Interviewer: The target is from the res subunit of a Bacteroidales type III restriction enzyme: MTLRNYQETISDSAAESLHTCGMAYLAMEVRTGKTFTALAAAGKYGAKNVLFVTKKNALPSIEADYGTLSPAYALKAVNFESLHKVTGTYDLIIIDEAHSVGVAFPKPSKKAQELKRICQGLSVMYLSGTPSPESYSQMYHQLWVSSHSPWAAFPNFYKWVNAGYVTKQTRVINGFSINDYSKLERTPILS

The starting design is a 65-residue minibinder: MEEETRKLGLFFKTILHSPEDKKEVDEAVEEAEKEFEKIPEKEEPKVLFKYFMKFMDIVEKYASR

In silico complex, binder last:
């Protein structure tokens, strides 16, 4: 099975990032072979035991792509709702639908908390179909699940927001106010 | 937070797939490293997020092409 040129480039770049900083983020549009590219990147990285986390209805497709690629590493594919049942030893975690990990704030979702426990000390590859995040605040908890997070100096969402990089927006739903951290402040906040 | 900025640069380069966009990230990291040399430690979080926003601008330009 042969990767397309853009898939080769992306998988090479991802493997390099996993080696150098323990993290990689594949933002590939729908129907570009995102799963196949991620599985190839895991092989190029030299993974031996990969945990692939995705939606339940995507599991058959992941298994099919794994079978087609037939890489040298072992793969365990699970859905997000089964994270509490995960056992075994892994050296790479692939998180599909990575944007869904960061949707809860100010506290991390149950999904994000389980992922943080599982990802402790391991390399993490994030997959998303959106080349640009629709909300910059969603990036905090996505990266927070990894031990390699560049935001380790900010122990929680409020500390991150108080650094002045996310514009708070309040929305009213059913008579209740809801904070919306969907945009970053584009002008420098500090002097 | 110089190391954190370097990690963000590497991370964002996995989103960007053209040499020109990757070079733009590398240049921003070099700028950040020089800025970190000039500032007190308590000011470092502000520089980290300044360059996070710059990396996001690069990604948005890439996504709009």

Where do they meet?

Designer: The binder's first helix lies against target strand residues Met23, Ala24, Tyr25 and Tyr126 and reaches a loop at Pro150. Its third helix meets the target's aromatic Tyr136, Trp151, Phe154 and Trp160. All structures and binding changes here are predictions, not measurements. Swapped residues are always the binder's, and the residues they touch are the target's. Each candidate is built from and compared with the best design so far, the reference.

Interviewer: Take arginine in place of Leu8, which rests against Pro150 from the first helix. Is the effect on affinity positive, negative or null?

Designer: Negative, by prediction. No reliable bound arrangement emerges, but a charged group probably suits this nonpolar patch poorly.

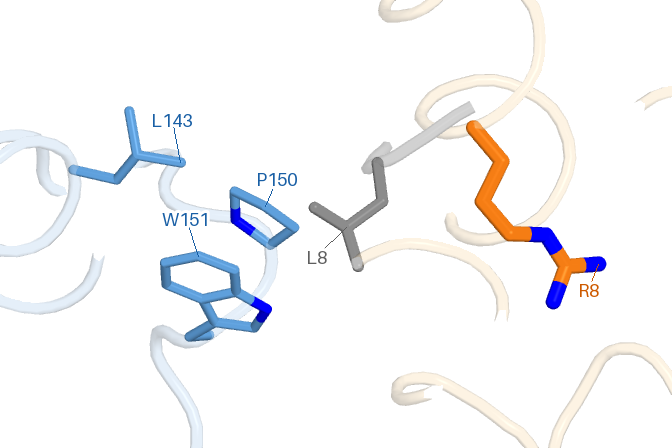
Arginine in place of Leu8 near Leu143, Pro150 and Trp151, with the old side chain gray, the new one orange and target residues blue. These views use one predicted model apiece and draw its polar contacts as dashes; some don't hold up in repeat predictions, and the text doesn't count them.

Interviewer: In the third helix, Leu48 touches Trp151 and Asp57 forms a salt bridge with Arg186. Do valine in place of Leu48 and glutamate in place of Asp57 bring stronger binding?

Designer: No, predicted binding weakens, and the binder's placement is uncertain. Valine may fall short of the tryptophan, or the longer glutamate may misplace its charge.

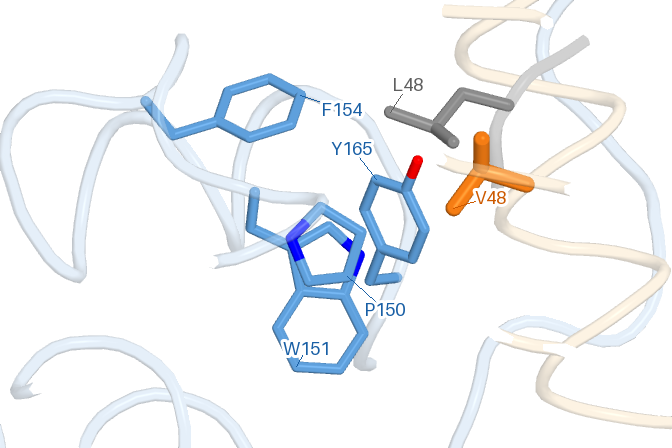
Valine in place of Leu48, near target Trp151 and Phe154.

Interviewer: On that helix, Pro45 touches Phe154 and hydrogen-bonds through its backbone to Tyr165, while Met53 meets Arg186. Do methionine in place of Pro45 and phenylalanine in place of Met53 reduce the hold?

Designer: No, the modelled hold becomes firmer, and both enter the reference. Met45 keeps the Phe154 contact, while Phe53 lies against Tyr136 and Tyr181, with a backbone hydrogen bond to the latter. Binder Phe12 gains Met139, though binder Glu60 loses its salt bridge to Arg186. Aromatic packing may help, but neither swap can be credited alone.

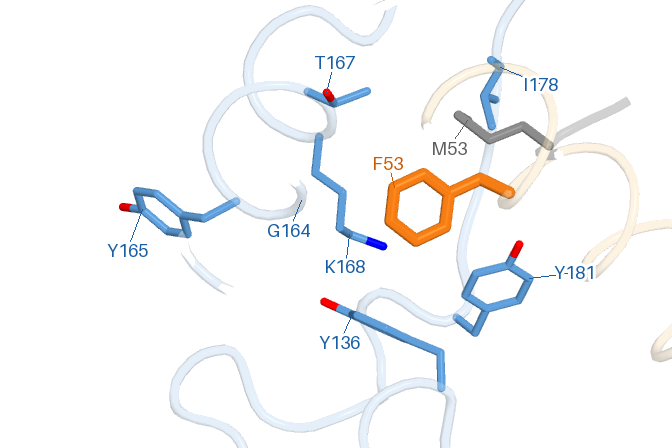
Phenylalanine in place of Met53, near target Tyr136, Tyr165 and Tyr181.

Interviewer: Further along, Glu60 now only grazes Ser132. Would you estimate that isoleucine in its place strengthens, weakens or preserves binding?

Designer: Weakens, by this estimate. Ile60 meets Tyr136, binder Asp57 gains a hydrogen bond to that tyrosine, and binder Thr14 settles against Tyr25. These gains don't explain the decline.

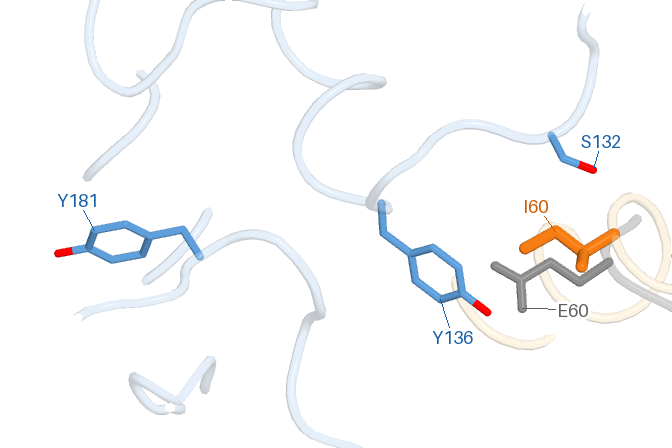
Isoleucine in place of Glu60, near target Ser132, Tyr136 and Tyr181.

Interviewer: Phe11, in the first helix, nestles among Met23, Tyr25, Tyr126 and Leu143, and Asp57 brushes Tyr181. How do glycine in place of Phe11 and methionine in place of Asp57 affect the bound state?

Designer: It is predicted to be greatly destabilised, with no dependable structure. I suspect glycine empties a hydrophobic pocket and loosens the helix, although methionine may contribute.

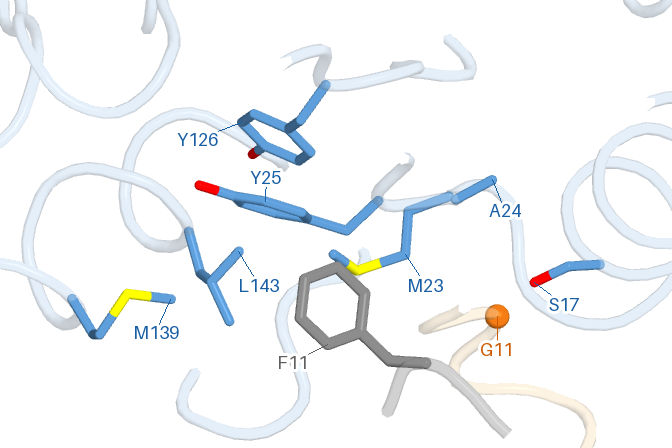
Glycine in place of Phe11, near target Met23, Tyr25, Tyr126 and Leu143.

Interviewer: The binder's loop residue His17 touches target Ile10 and hydrogen-bonds to the Ala27 backbone. Lys46, in the third helix, has no lasting partner. What is the effect on affinity of leucine in place of His17 and glutamine in place of Lys46?

Designer: Strongly negative, as computed. The binder cannot be placed reliably. Leucine's side chain cannot hydrogen-bond, which could be part of the cause.

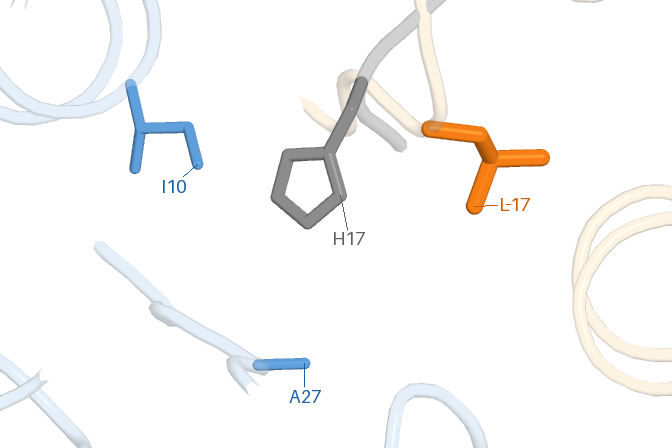
Leucine in place of His17, overlaid on the earlier pose near target Ile10 and Ala27.

Interviewer: Lys22, in the second helix, hydrogen-bonds to Ser13, Lys46 remains free, and Lys54 skims Tyr181. Is binding stronger with histidine, glutamate and alanine in their respective places?

Designer: No, it is expected to weaken, and the geometry is unresolved. Removing three positive charges while adding a negative one may matter, but the swaps can't be separated.

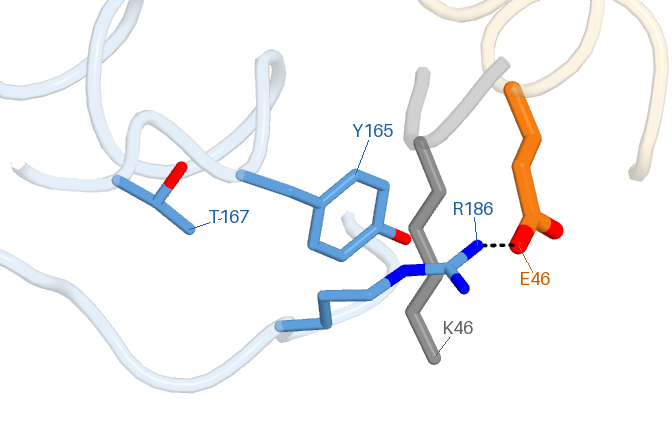
Glutamate in place of Lys46, near target Tyr165, Thr167 and Arg186.

Interviewer: Lys61, in the third helix, makes no persistent contact. Does aspartate in its place loosen the hold?

Designer: No, the predicted hold tightens, so Asp61 joins the reference. It has no regular partner either, so contacts offer no explanation. The shift in overall charge is one possibility.

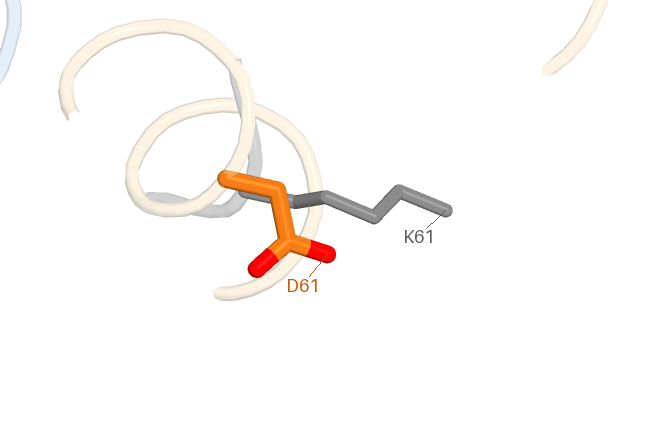
Aspartate in place of Lys61, with no target residue close enough to draw.

Interviewer: At the binder's tip, Met1 brushes Ala153 and Phe154, and Glu4 leans on Pro150. What is your estimate for isoleucine in place of Met1 and proline in place of Glu4?

Designer: Much weaker predicted binding. Pro4 still meets Pro150, but Ile1 finds no partner, and the hydrogen bonds from binder His17 and Lys22 disappear. Proline may disturb the start of the first helix.

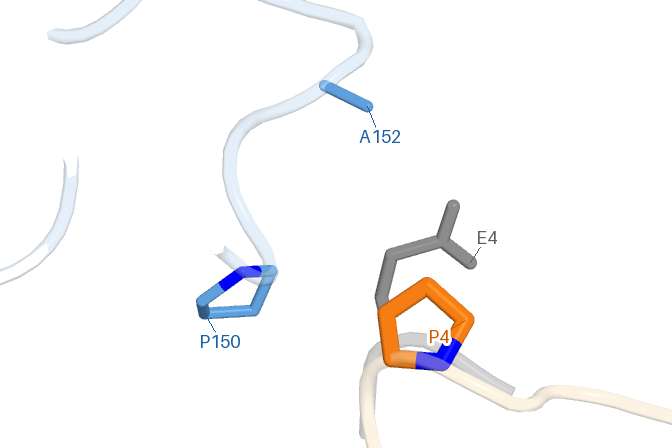
Proline in place of Glu4, near target Pro150 and Ala152.

Interviewer: In that helix, Leu10 touches Thr20 and Cys21, while Thr14 touches Ala24 and hydrogen-bonds to the Tyr25 backbone. How would you characterise the bound state with tyrosine in place of Leu10 and glutamine in place of Thr14?

Designer: Heavily destabilised, in the model. Those contacts survive, and Gln14 even adds a hydrogen bond to Ser17. But binder Phe11 loses Ala24, His17 loses target Ile10, and Lys22 loses Ser13. The larger side chains may push their neighbours out of position.

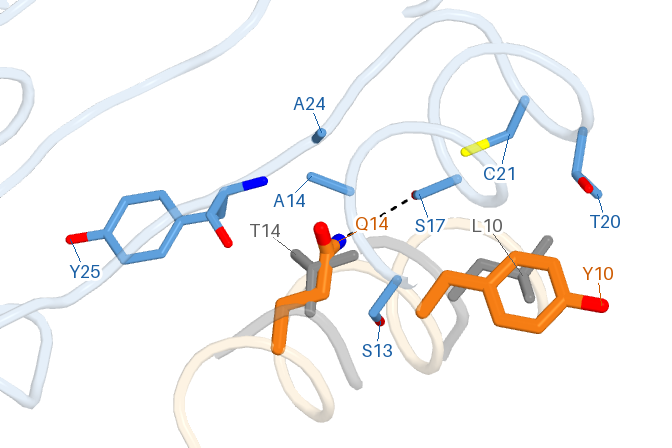
Tyrosine in place of Leu10 and glutamine in place of Thr14, near target Ser17, Thr20, Cys21 and Tyr25.

Interviewer: With Asp61 present, Glu60 just reaches Tyr136. Is the effect of isoleucine in place of Glu60 positive, negative or null here?

Designer: Negative for predicted affinity. Ile60 again lies against Tyr136, while binder Val59 loses Pro131, perhaps offsetting the gain.

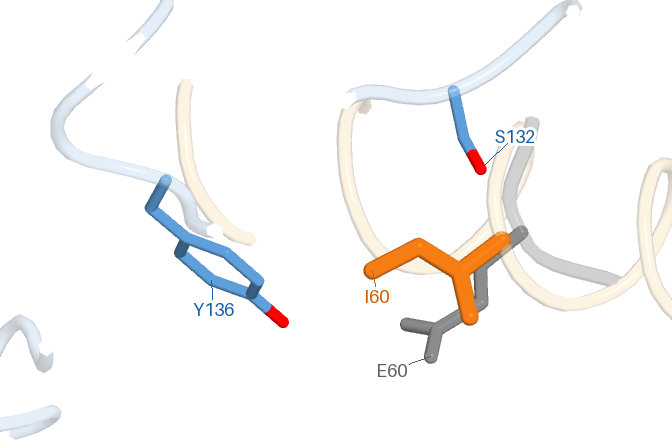
Isoleucine in place of Glu60, near target Ser132 and Tyr136.

Interviewer: Phe11 sits among Ala24, Tyr25, Tyr126 and Leu143. Met45 touches Phe154, and Phe49, also in the third helix, spans Phe154, Trp160, Ala163 and Gly164. Do leucine in place of Phe11, glutamine in place of Met45 and histidine in place of Phe49 improve binding?

Designer: No, computed binding falls sharply, leaving no trustworthy pose. All three reduce hydrophobic surface, plausibly undermining both helices' contacts at once.

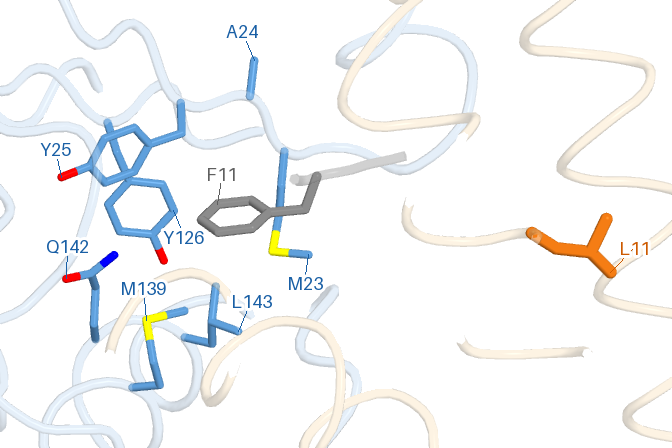
Leucine in place of Phe11, overlaid on the earlier pose near target Tyr25, Tyr126 and Leu143.

Interviewer: Consider isoleucine in place of Leu10, glutamine in place of Phe49 and isoleucine in place of Glu60. Leu10 meets Thr20 and Cys21, Phe49 covers the Trp160 patch, and Glu60 grazes Tyr136. Is the hold reduced?

Designer: No, it is predicted to be firmer, and all three pass into the reference. Gln49 rests against Trp160 and Val161 and hydrogen-bonds to their backbones. Binder Ile10 meets Ser17 and Thr20, and Ile60 meets Tyr136. Binder Met45 gains Trp160 and Gly164, and Lys46 gains Gly164, though the His17 and Lys22 hydrogen bonds go. Glutamine's amide may satisfy backbone groups that a phenyl ring cannot, but its effect isn't isolated. Ile60, unfavourable alone, may be a passenger.

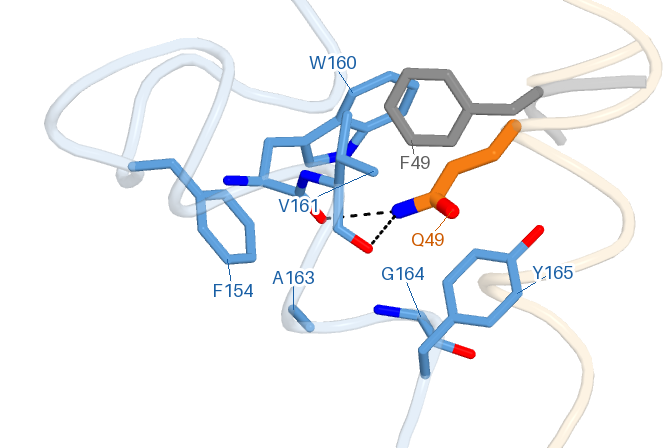
Glutamine in place of Phe49, near target Trp160, Val161 and Gly164.

Interviewer: Leu8 now touches both Pro150 and Trp151. Would tyrosine in its place strengthen, weaken or preserve binding?

Designer: Weaken it greatly, by this estimate. Tyr8 keeps only Pro150, and the binder shifts, separating its Glu4 from Pro150, Phe11 from Tyr126 and Met45 from Phe154. As with arginine, the side chain may be too large and polar for this spot.

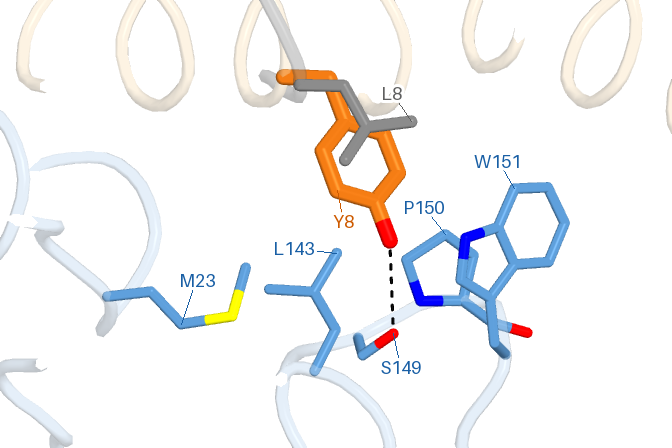
Tyrosine in place of Leu8, near target Leu143, Pro150 and Trp151.

Interviewer: Glu4 rests on Pro150, Lys22 skims Ser13, and Ile60 meets Tyr136. What happens to the bound state with tryptophan in place of Glu4, leucine in place of Lys22 and valine in place of Ile60?

Designer: The modelled complex is much less stable. Trp4 retains Pro150, Leu22 has no consistent contact, Val60 hardly reaches Tyr136, and binder Ala63 loses Pro131. Looser packing at the third helix's end may contribute, despite new contacts earlier along it.

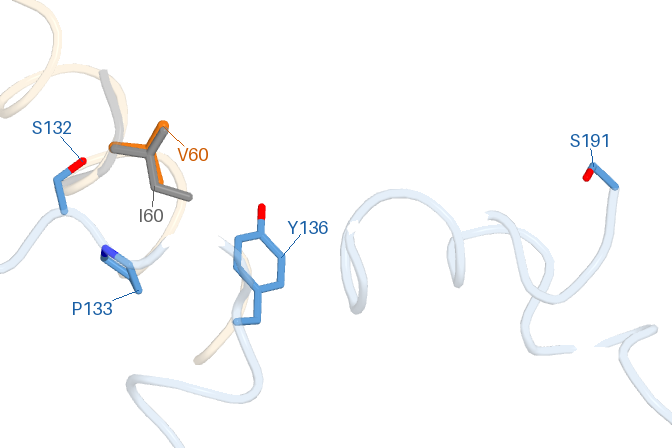
Valine in place of Ile60, near target Ser132, Pro133 and Tyr136.

Interviewer: Phe12, in the first helix, lies against Met139. Which way does glycine in its place move affinity?

Designer: Steeply downward, by prediction, with no credible bound arrangement. This lone swap shows that the position matters, probably because the ring covers Met139 and supports the binder's fold, whereas glycine leaves a gap and favours fraying.

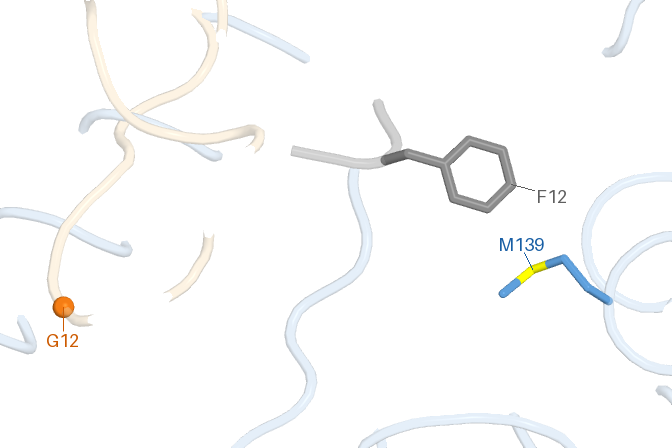
Glycine in place of Phe12, overlaid on the earlier pose near target Met139.

Interviewer: Ser64, at the end of the third helix, has no settled target contact. Does leucine in its place bring stronger binding?

Designer: No, expected binding is far weaker. Leu64 finds no partner, and binder Tyr62 loses Pro131. The helix end may rearrange, but that hardly explains so large a drop.

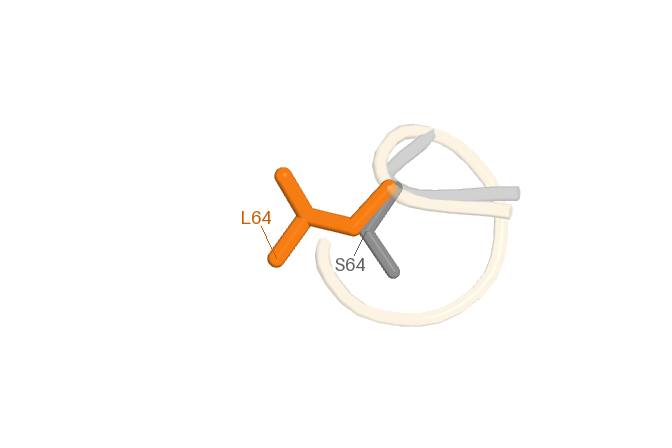
Leucine in place of Ser64, with the old binder overlaid on the new pose and no target residue close enough to draw.

Interviewer: Binder Ile10 touches Ser17 and Thr20, while Lys42, in the third helix, has no stable partner. Do valine in place of Ile10 and arginine in place of Lys42 reduce the hold?

Designer: Yes, the computed hold is greatly reduced. Val10 keeps both partners and Arg42 has none. Binder Met45 loses Trp160 and Gly164, and Lys46 loses Gly164. Those losses may outweigh the gains, which include a salt bridge from binder Asp57 to Arg186.

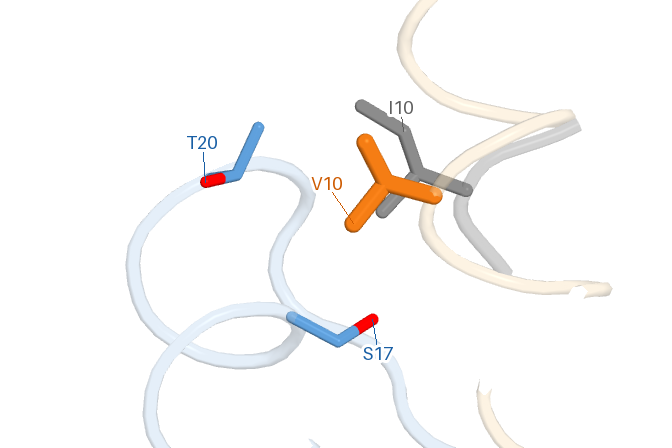
Valine in place of binder Ile10, near target Ser17 and Thr20.

Interviewer: Which design comes out best overall?

Designer: The current reference, predicted to bind far better than the start: MEEETRKLGIFFKTILHSPEDKKEVDEAVEEAEKEFEKIPEKEEMKVLQKYFFKFMDIVIDYASR

It carries forward Ile10, Met45, Gln49, Phe53, Ile60 and Asp61.

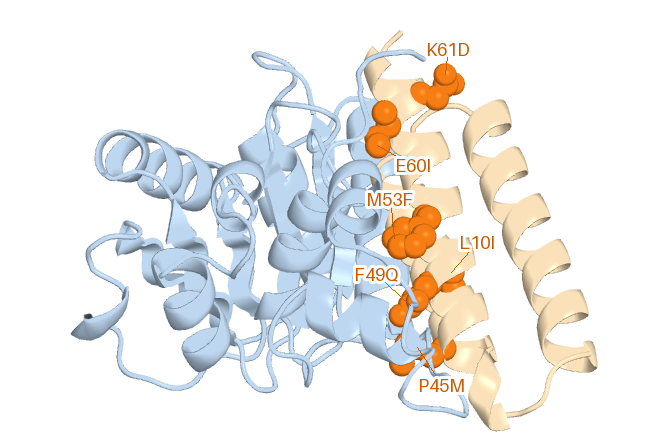
The final complex, with the target pale blue, the binder pale orange and side chains that differ from the start as orange spheres.

Interviewer: What does this target want from a binder?

Designer: The predictions favour two largely hydrophobic helical faces. On the first helix, that means leucine at 8 against Pro150 and Trp151, a branched nonpolar residue such as isoleucine at 10 beside Thr20, and aromatic rings at 11 and 12 for the Tyr25 pocket and Met139. The small, polar Thr14 supplies a hydrogen bond to the target's backbone.

On the third helix, they favour a flexible methionine at 45 by Phe154 and Trp160, an amide at 49 for the Trp160 and Val161 backbones, and an aromatic ring at 53 against Tyr136, though each arrives with other swaps. Binder Phe52 and Met56, never varied, complete that face. Away from the contacts, aspartate is preferred to lysine at 61.

They disfavour large polar residues at 8, glycine at 12, leucine at 64, and combinations that remove Phe11 or enlarge positions 10 and 14. An added contact does not ensure better predicted binding, especially when existing ones are lost elsewhere.